Mutating a nanobody against an argininosuccinate lyase C-terminal domain-containing protein

The target is an argininosuccinate lyase C-terminal domain-containing protein from Pentapetalae, possibly a single domain of it: MGDHNSSQASYIHLVHHLIEECIVLNMGKEECMDALFKHANIKPIITSTVWKELEKENKEFFEAYERRREEIATEKETARIIQDLLSRTTI

The starting binder is a nanobody, numbered sequentially along its chain, as is the target: QVQLVESGGGLVRTGGSLRLSCAASGSTSNIFWFKWYRQAPGLQREWIATILRTGFPVYASSVEGRFTGSRENEETVYLYLNNLEPEDTAVYYCEVRIIGEGERYWGQGTQVTVSS

The predicted pose of the binder on its target:
Amino acid sequence: MGDHNSSQASYIHLVHHLIEECIVLNMGKEECMDALFKHANIKPIITSTVWKELEKENKEFFEAYERRREEIATEKETARIIQDLLSRTTI
Amino acid sequence: QVQLVESGGGLVRTGGSLRLSCAASGSTSNIFWFKWYRQAPGLQREWIATILRTGFPVYASSVEGRFTGSRENEETVYLYLNNLEPEDTAVYYCEVRIIGEGERYWGQGTQVTVSS
């Protein structure tokens, strides 16, 4: 129990840290699961479990975070559309 | 065993500014996110901001653009309150959790009063 608790605590701290980096990079849960599997060899179920715990404990944060992500995606799409229109109408 | 002390509250006029501080002490090595809440008399506690360990802030829509959060270090965060309105009158609290613990730690709060 002692050795397992210490190793589990260290592993959980790593997973939390990596999820925070994904949040800074504006990633959603699925993107984070894929990235941590590919780059850190963390099973997606582990990432998903920690993410769900964070969502449960930080509901307001994740609601605001997801709204921000949607706004950024909309702004990028709008900018792309305007650039496309300008390239078709420029001289 | 974490203790939190909020400070920096006071009386200001509408349009004024304050800087709130939240300082953690005790067993602080695994503090996760700092959260700011406020509670006006007779109302439920309202989440207003979260600051990640990296310092990355996210705000409630009610205060975005007027309030700014920052993280000085692992134990201290600030909340800058600008363009204050009477509706911002409340006791402001910070909250933390320790990674791997289910316990929430809260301070006693700091009173902010905005007069017209």

All the structures and outcomes here are computed predictions, and none comes from an experiment.

1. The first mutant has serine in place of the binder's Thr54, a CDR2 residue resting against the target's Val24. Taken alone, it is predicted to bind more tightly than the starting design. Ser54 keeps the hydroxyl, drops a methyl group and only grazes Val24, so the contacts do not explain the gain. This becomes the working design.

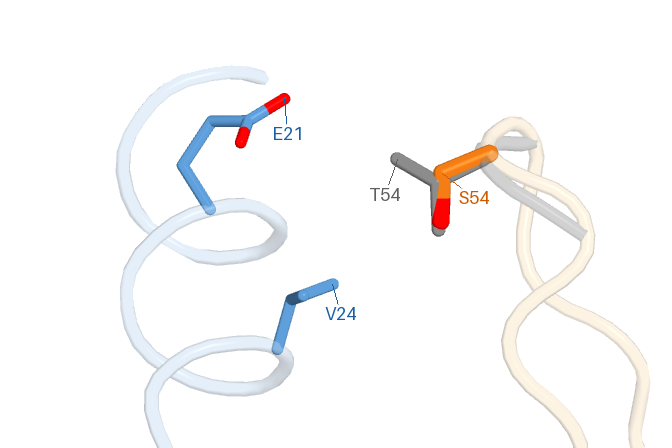
Serine in place of Thr54 near the target's Glu21 and Val24, with the old side chain gray, the new one orange and target residues blue. The close-ups each come from a single predicted structure, whose polar contacts are dashed; the text goes by what most predictions agree on, which may be fewer bonds.

2. Next is arginine in place of Lys35 in CDR1, where the lysine hydrogen-bonds to the target's Asn58 and the backbone of its Glu57. Predicted binding: sharply reduced. Arg35 keeps only the Asn58 bond, while the binder's Trp33 and Phe56 lose packing against the target's Glu20 and Ile23, respectively. The charge is unchanged, so the bulkier tip is probably a poor fit.

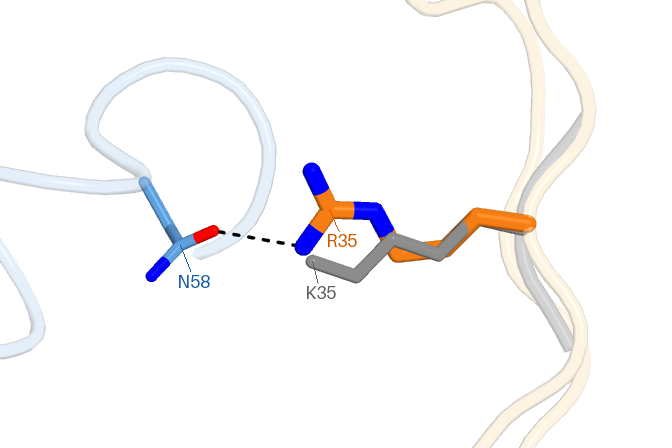
Arginine in place of Lys35 by the target's Asn58, with the old binder laid onto the new pose.

3. Phe56 in CDR2 lies against the target's Ile23 and Val24. Given lysine in place of Phe56, the model expects greatly diminished binding. It cannot place this mutant on the target with confidence. Trading an aromatic ring for a charge beside two hydrophobic residues may be costly, at least with the rest of the binder as it stands.

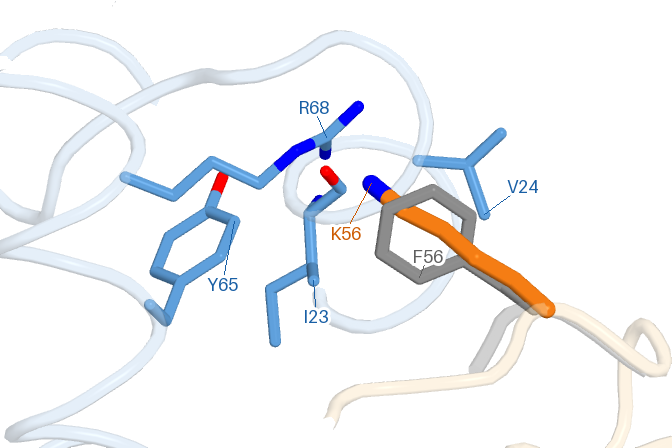
Lysine in place of Phe56, laid onto the earlier pose, with the target's Ile23, Val24, Tyr65 and Arg68.

4. Ser54 only brushes the target's Val24. Were the binder to take glycine in place of Ser54, the predicted result would be a large loss of binding. The pose shifts: the binder's Phe32 leaves the target's His16 and Leu54 for Ile23 and Val24. The binder's Arg53 gains a salt bridge to the target's Glu21, but Trp33 loses its hydrogen bond to the target's Glu20. Glycine may leave CDR2 too flexible to hold its position.

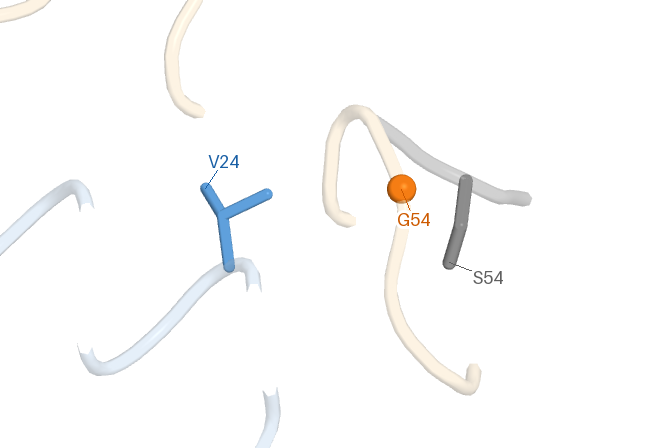
Glycine in place of Ser54 by the target's Val24, with the old binder laid onto the new pose.

5. Now CDR2 takes lysine in place of Phe56, threonine in place of Val58 and glutamine in place of Tyr59. On the target, Phe56 covers Ile23 and Val24, Val58 meets Phe61 and Ala64, and Tyr59 skims Ala64. The predicted call is much weaker binding. No reliable pose emerges. Lys56 does this by itself, so we learn little about the other two mutations.

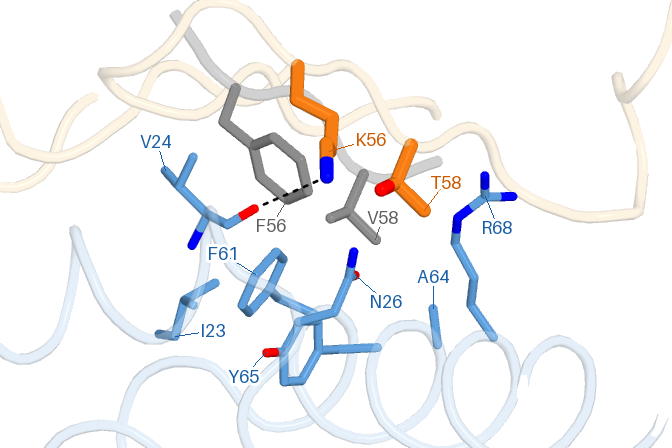
Lysine in place of Phe56 and threonine in place of Val58, near the target's Ile23, Val24, Phe61 and Ala64.

6. This mutant has lysine in place of Leu52, a CDR2 residue nestled against the target's Glu20, Ile23 and Phe61. It is predicted to bind far less tightly than the working design. The model finds no convincing pose. Although the target's Glu20 offers an opposite charge, the site is largely hydrophobic, and burying an amino group there is probably too expensive.

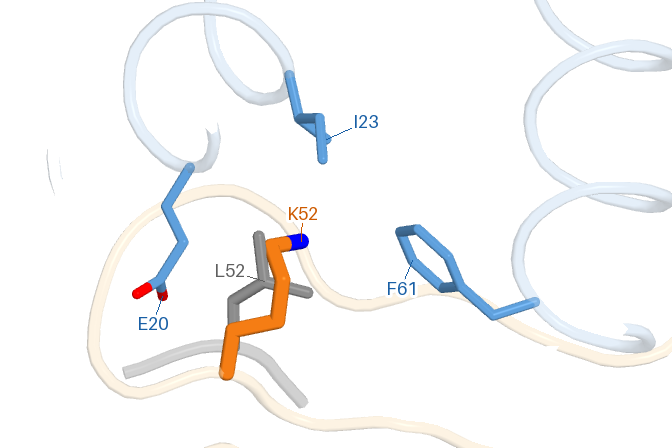
Lysine in place of Leu52, laid onto the earlier pose, with the target's Glu20, Ile23 and Phe61.

7. Here we have lysine in place of Phe56 and threonine in place of Val58, removing the binder side chains that cover the target's Ile23, Val24, Phe61 and Ala64. Expected binding: heavily reduced. The pose is again uncertain. Keeping the binder's Tyr59 does not rescue it, and any effect of Thr58 remains hidden behind that of Lys56.

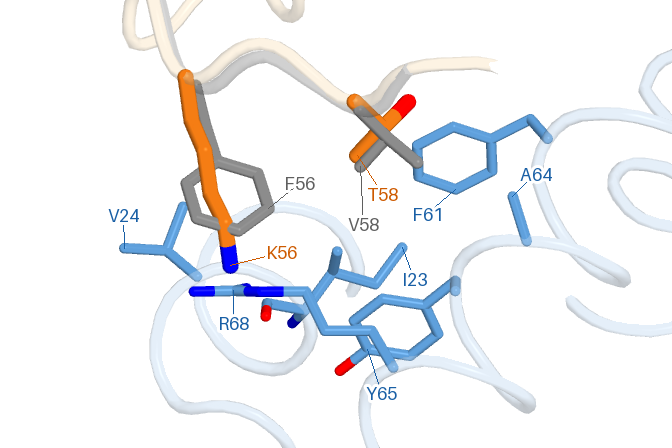
Lysine in place of Phe56 and threonine in place of Val58, laid onto the earlier pose, with the target's Ile23, Val24, Phe61 and Ala64.

8. Thr50, at the start of CDR2, touches the target's Phe61. With proline in place of Thr50, the model expects binding to fall steeply. No dependable complex forms. Proline lacks a backbone NH and restricts the chain, so it may distort the strand leading into the loop.

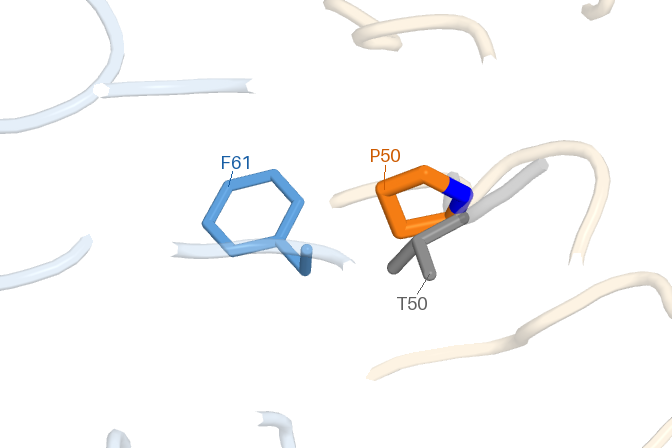
Proline in place of Thr50 beside the target's Phe61.

9. In CDR2, Arg53 holds the target's Glu20 through packing, a salt bridge and a backbone hydrogen bond, while Phe56 covers the target's Ile23 and Val24. Valine in place of Arg53 and proline in place of Phe56 would bring a large predicted loss of binding. Val53 keeps all but the salt bridge, and Pro56 makes no steady contact. The binder's Leu52 and Val58 also slip off the target's Ile23 and Ala64, respectively. Either mutation could be responsible.

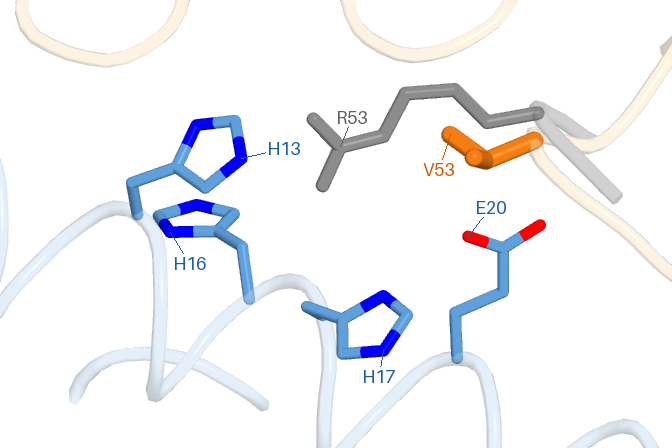
Valine in place of Arg53 with the target's His13, His16, His17 and Glu20.

10. Next comes lysine in place of Trp33 in CDR1. The tryptophan hydrogen-bonds to the target's Glu20 and packs against that residue, Ile23, Asn58, Phe61 and Phe62. The model's call is a severe drop in predicted binding. It cannot settle on a pose. A thin, charged chain presumably cannot replace a broad ring that spans hydrophobic surface and donates a hydrogen bond at its edge.

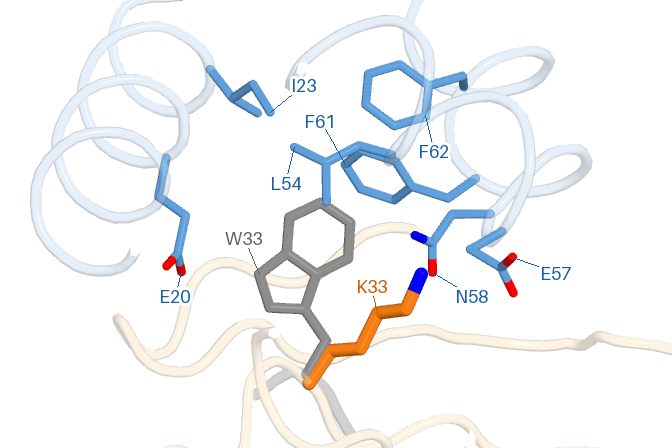
Lysine in place of Trp33, laid onto the earlier pose, with the target's Glu20, Ile23, Asn58, Phe61 and Phe62.

11. This mutant pairs lysine in place of Phe56 with glutamine in place of Arg97. Phe56 sits on the target's Ile23 and Val24, and Arg97, in CDR3, forms a salt bridge with the target's Glu57. With both, the binder is predicted to bind more tightly than the working design. Lys56 still touches Val24, while Gln97 packs against the target's Leu54 and hydrogen-bonds to its Asn58. The binder's Asn30 and Ser54 gain hydrogen bonds to the target's His13 and Glu20, respectively, though Trp33, Leu52 and Arg53 give up some packing. Since Lys56 alone fares so badly, Gln97 is what turns it around, perhaps by fitting its site better or offsetting the added charge. Gln97 is never tested alone, and both mutations carry forward.

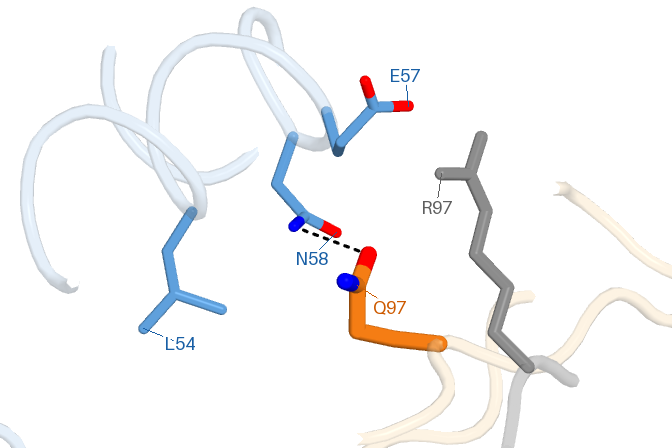
Glutamine in place of Arg97 with the target's Leu54, Glu57 and Asn58.

12. Now the binder takes serine in place of Trp33 and lysine in place of Gly102. Trp33 bonds to the target's Glu20 and contacts its Ile23, Asn58, Phe61 and Phe62, whereas Gly102 in CDR3 hardly reaches the target's Glu53 and Glu57. Predicted binding: greatly reduced. No trustworthy pose appears. Losing the large ring is the likelier cause, given mutant 10, but Lys102 may contribute.

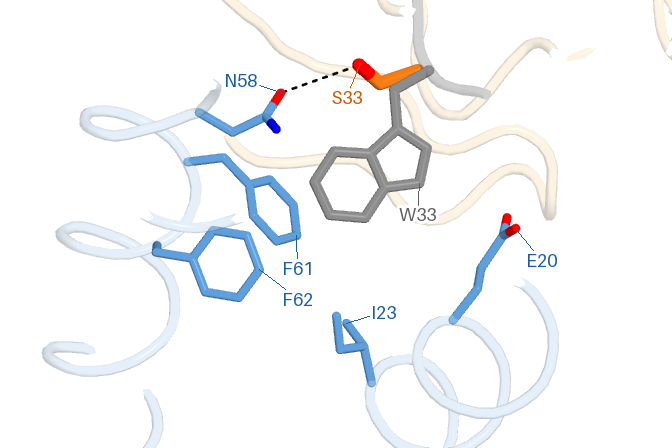
Serine in place of Trp33 with the target's Glu20, Ile23, Asn58, Phe61 and Phe62.

13. All three loops change, with leucine in place of Phe32, isoleucine in place of Arg53 and serine in place of Ile99. On the target, Phe32 covers His16, Glu20 and Leu54, the Arg53 backbone bonds to Glu20, and Ile99 rests on His13 and His16. The model expects much diminished binding. Leu32 reaches only His16, and Ser99 hydrogen-bonds to His13 but leaves His16. Ile53 keeps the backbone bond and packs on the target's His17 and Glu20. The binder also loses Asn30's bond to His13 and Arg104's salt bridge to the target's Glu57. Thinner hydrophobic coverage is a plausible cause, though no mutation is isolated.

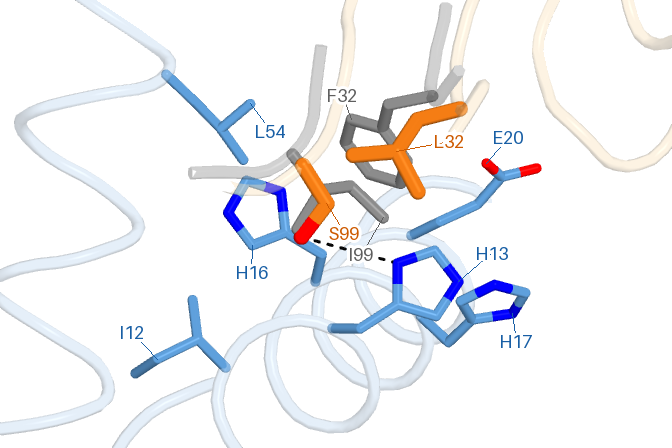
Leucine in place of Phe32 and serine in place of Ile99, near the target's His13, His16, Glu20 and Leu54.

14. This mutant has asparagine in place of Ser29, proline in place of Val58 and asparagine in place of Gly102. Val58 packs against the target's Phe61, while Ser29 grazes the target's His13 and Gly102 its Glu53 and Glu57. Were the binder to take all three, predicted binding would improve. Both asparagines stay peripheral, but Pro58 meets the target's Phe61, Ala64, Tyr65 and Arg68. The binder's Pro57 now touches Phe61, its Lys56 backbone bonds to Arg68, and its Arg53 packs on the target's Glu20 again. In exchange, Ser54 loses its bonds to Glu20 and Gln97 leaves the target's Leu54. Pro58 may seat the loop better, though the credit cannot be divided. All three join the working design.

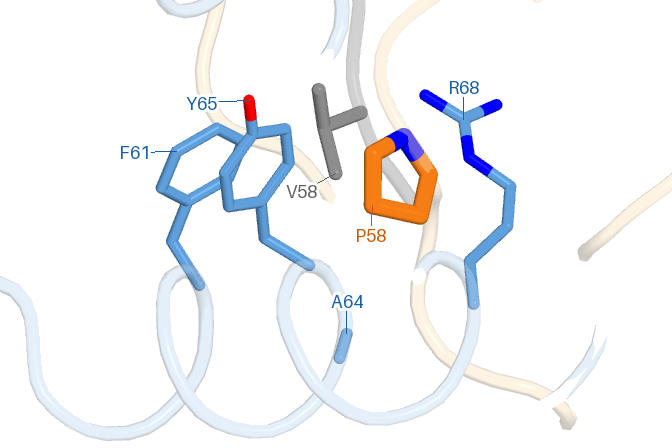
Proline in place of Val58 with the target's Phe61, Ala64, Tyr65 and Arg68.

15. Next are proline in place of Ser54 and phenylalanine in place of Tyr59, at CDR2 positions that just brush the target's Val24 and Ala64, respectively. The predicted call is essentially no change in binding. Pro54 packs against Val24 and Phe59 stays marginal. The binder's Leu52 regains the target's Ile23, and its Arg104 bonds to the backbone of the target's Glu57. These edge positions seem tolerant of the pair, but the working design stays as it is.

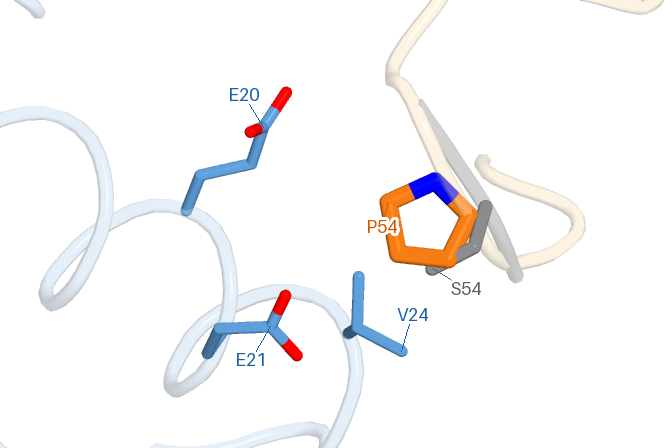
Proline in place of Ser54 with the target's Glu20, Glu21 and Val24.

16. Here the binder has tryptophan in place of Asn30, proline in place of Thr50 and glycine in place of Arg104. On the target, Asn30 hydrogen-bonds to His13, Thr50 touches Phe61, and Arg104 skims Glu57. This mutant is expected to bind far more weakly than the working design. Its placement is uncertain. Pro50 alone has that effect in mutant 8, so it could account for this result too.

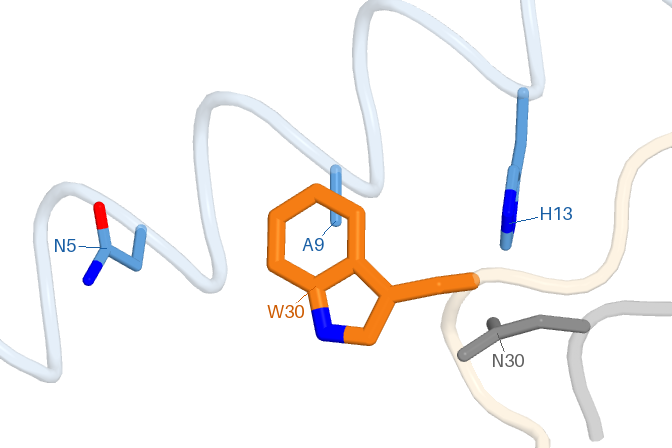
Tryptophan in place of Asn30 with the target's Asn5, Ala9 and His13.

17. The next mutation is leucine in place of Pro57, which lies against the target's Phe61. Expected binding: reduced. Leu57 reaches the target's Ile23, Phe61 and Tyr65, and the binder's Arg53 gains a hydrogen bond to the target's His17, but neighboring Pro58 comes off Phe61. Proline's hold on the loop's shape probably matters more than the extra contact.

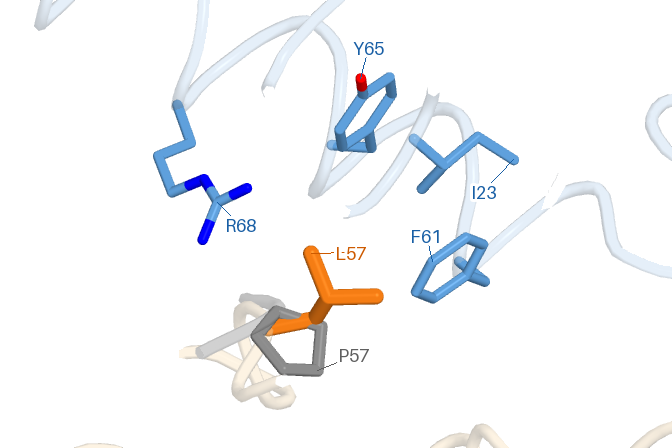
Leucine in place of Pro57 with the target's Ile23, Phe61, Tyr65 and Arg68.

18. The binder's Leu52 packs against the target's Glu20 and Phe61, and its Pro57 against Phe61. Given isoleucine in place of Leu52 and serine in place of Pro57, the model expects diminished binding. Ile52 keeps only Phe61, and Ser57 barely reaches Phe61 and the target's Arg68. The Lys56 backbone loses Arg68, although Arg53 gains a salt bridge to the target's Glu21. A looser loop, the altered branching at position 52, or both could be the cause.

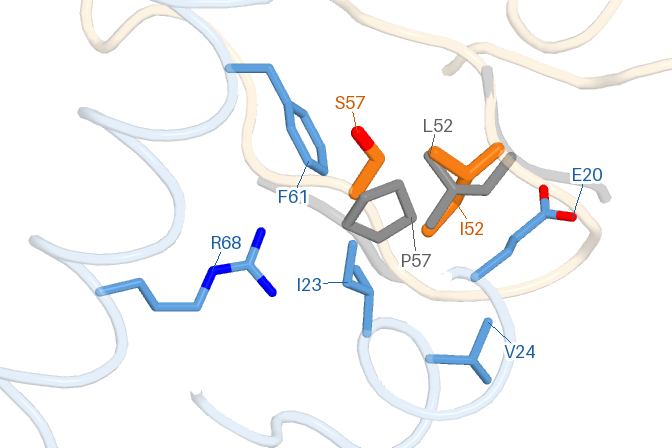
Isoleucine in place of Leu52 and serine in place of Pro57, near the target's Glu20, Ile23, Phe61 and Arg68.

19. Asparagine in place of Leu52 changes the side chain lying against the target's Glu20 and Phe61. The predicted result would be a large loss of binding. Asn52 keeps only Glu20. The binder's Pro57 also leaves Phe61 and its Lys56 loses the target's Arg68, while Arg104 gains a bond to the backbone of the target's Glu57. Asparagine is close to leucine in size, so polarity is the likely problem, as with lysine here.

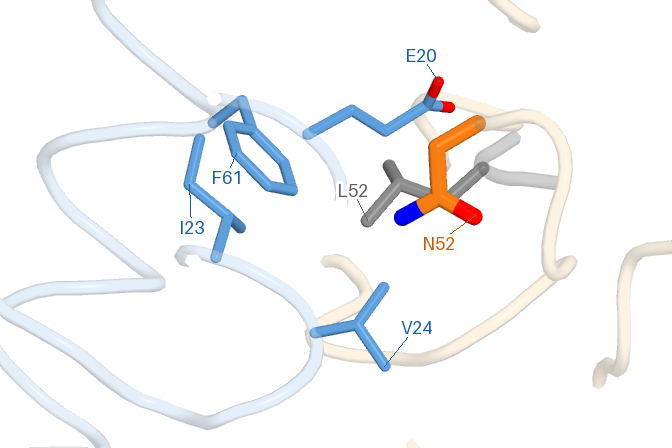
Asparagine in place of Leu52 with the target's Glu20, Ile23, Val24 and Phe61.

The best design overall is mutant 14, which carries Asn29, Ser54, Lys56, Pro58, Gln97 and Asn102. It has a confidently modelled interface and is predicted to bind far better than the starting nanobody.

Its sequence is: QVQLVESGGGLVRTGGSLRLSCAASGSTNNIFWFKWYRQAPGLQREWIATILRSGKPPYASSVEGRFTGSRENEETVYLYLNNLEPEDTAVYYCEVQIIGENERYWGQGTQVTVSS

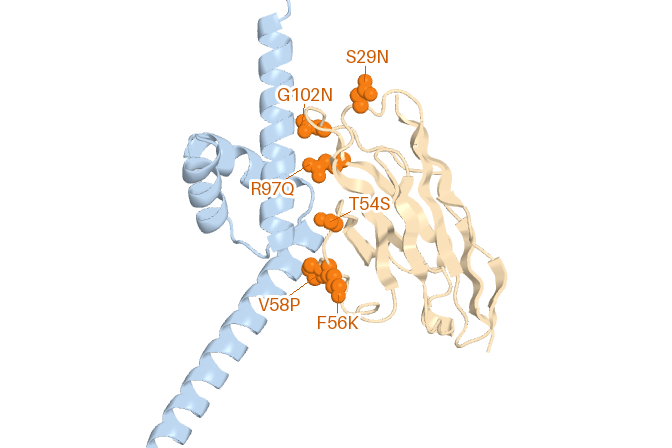
The final complex, with the target pale blue, the binder pale orange and side chains that differ from the start as orange spheres.

So what does this target want? The predictions favor hydrophobic coverage of its helical face, especially Phe61, which the binder surrounds with Trp33, Trp47, Thr50, Leu52, Pro57 and Pro58. They favor a large aromatic at binder position 33, spanning the target's Ile23, Leu54, Phe61 and Phe62 while bonding to Glu20, and a nonpolar leucine at 52. Proline is preferred at 57 and suits 58, though that evidence comes from a combined mutant. The binder's Phe32 and Ile99 cover the area around the target's His16 and look worth keeping.

For polar contacts, the predictions favor fit over charge alone. The target's Glu20 pairs with the binder's Arg53, and its Asn58 with the binder's Lys35 and Gln97. The target's His13 bonds to the binder's Asn30, and its Arg68 to the binder's backbone at 56.

The predictions argue against lysine at binder position 33, polar or charged side chains at 52, arginine at 35, proline at 50 and glycine at 54. Lysine at 56 is favored only in the company of glutamine at 97, so a mutation that looks poor alone can still be worth testing in combination.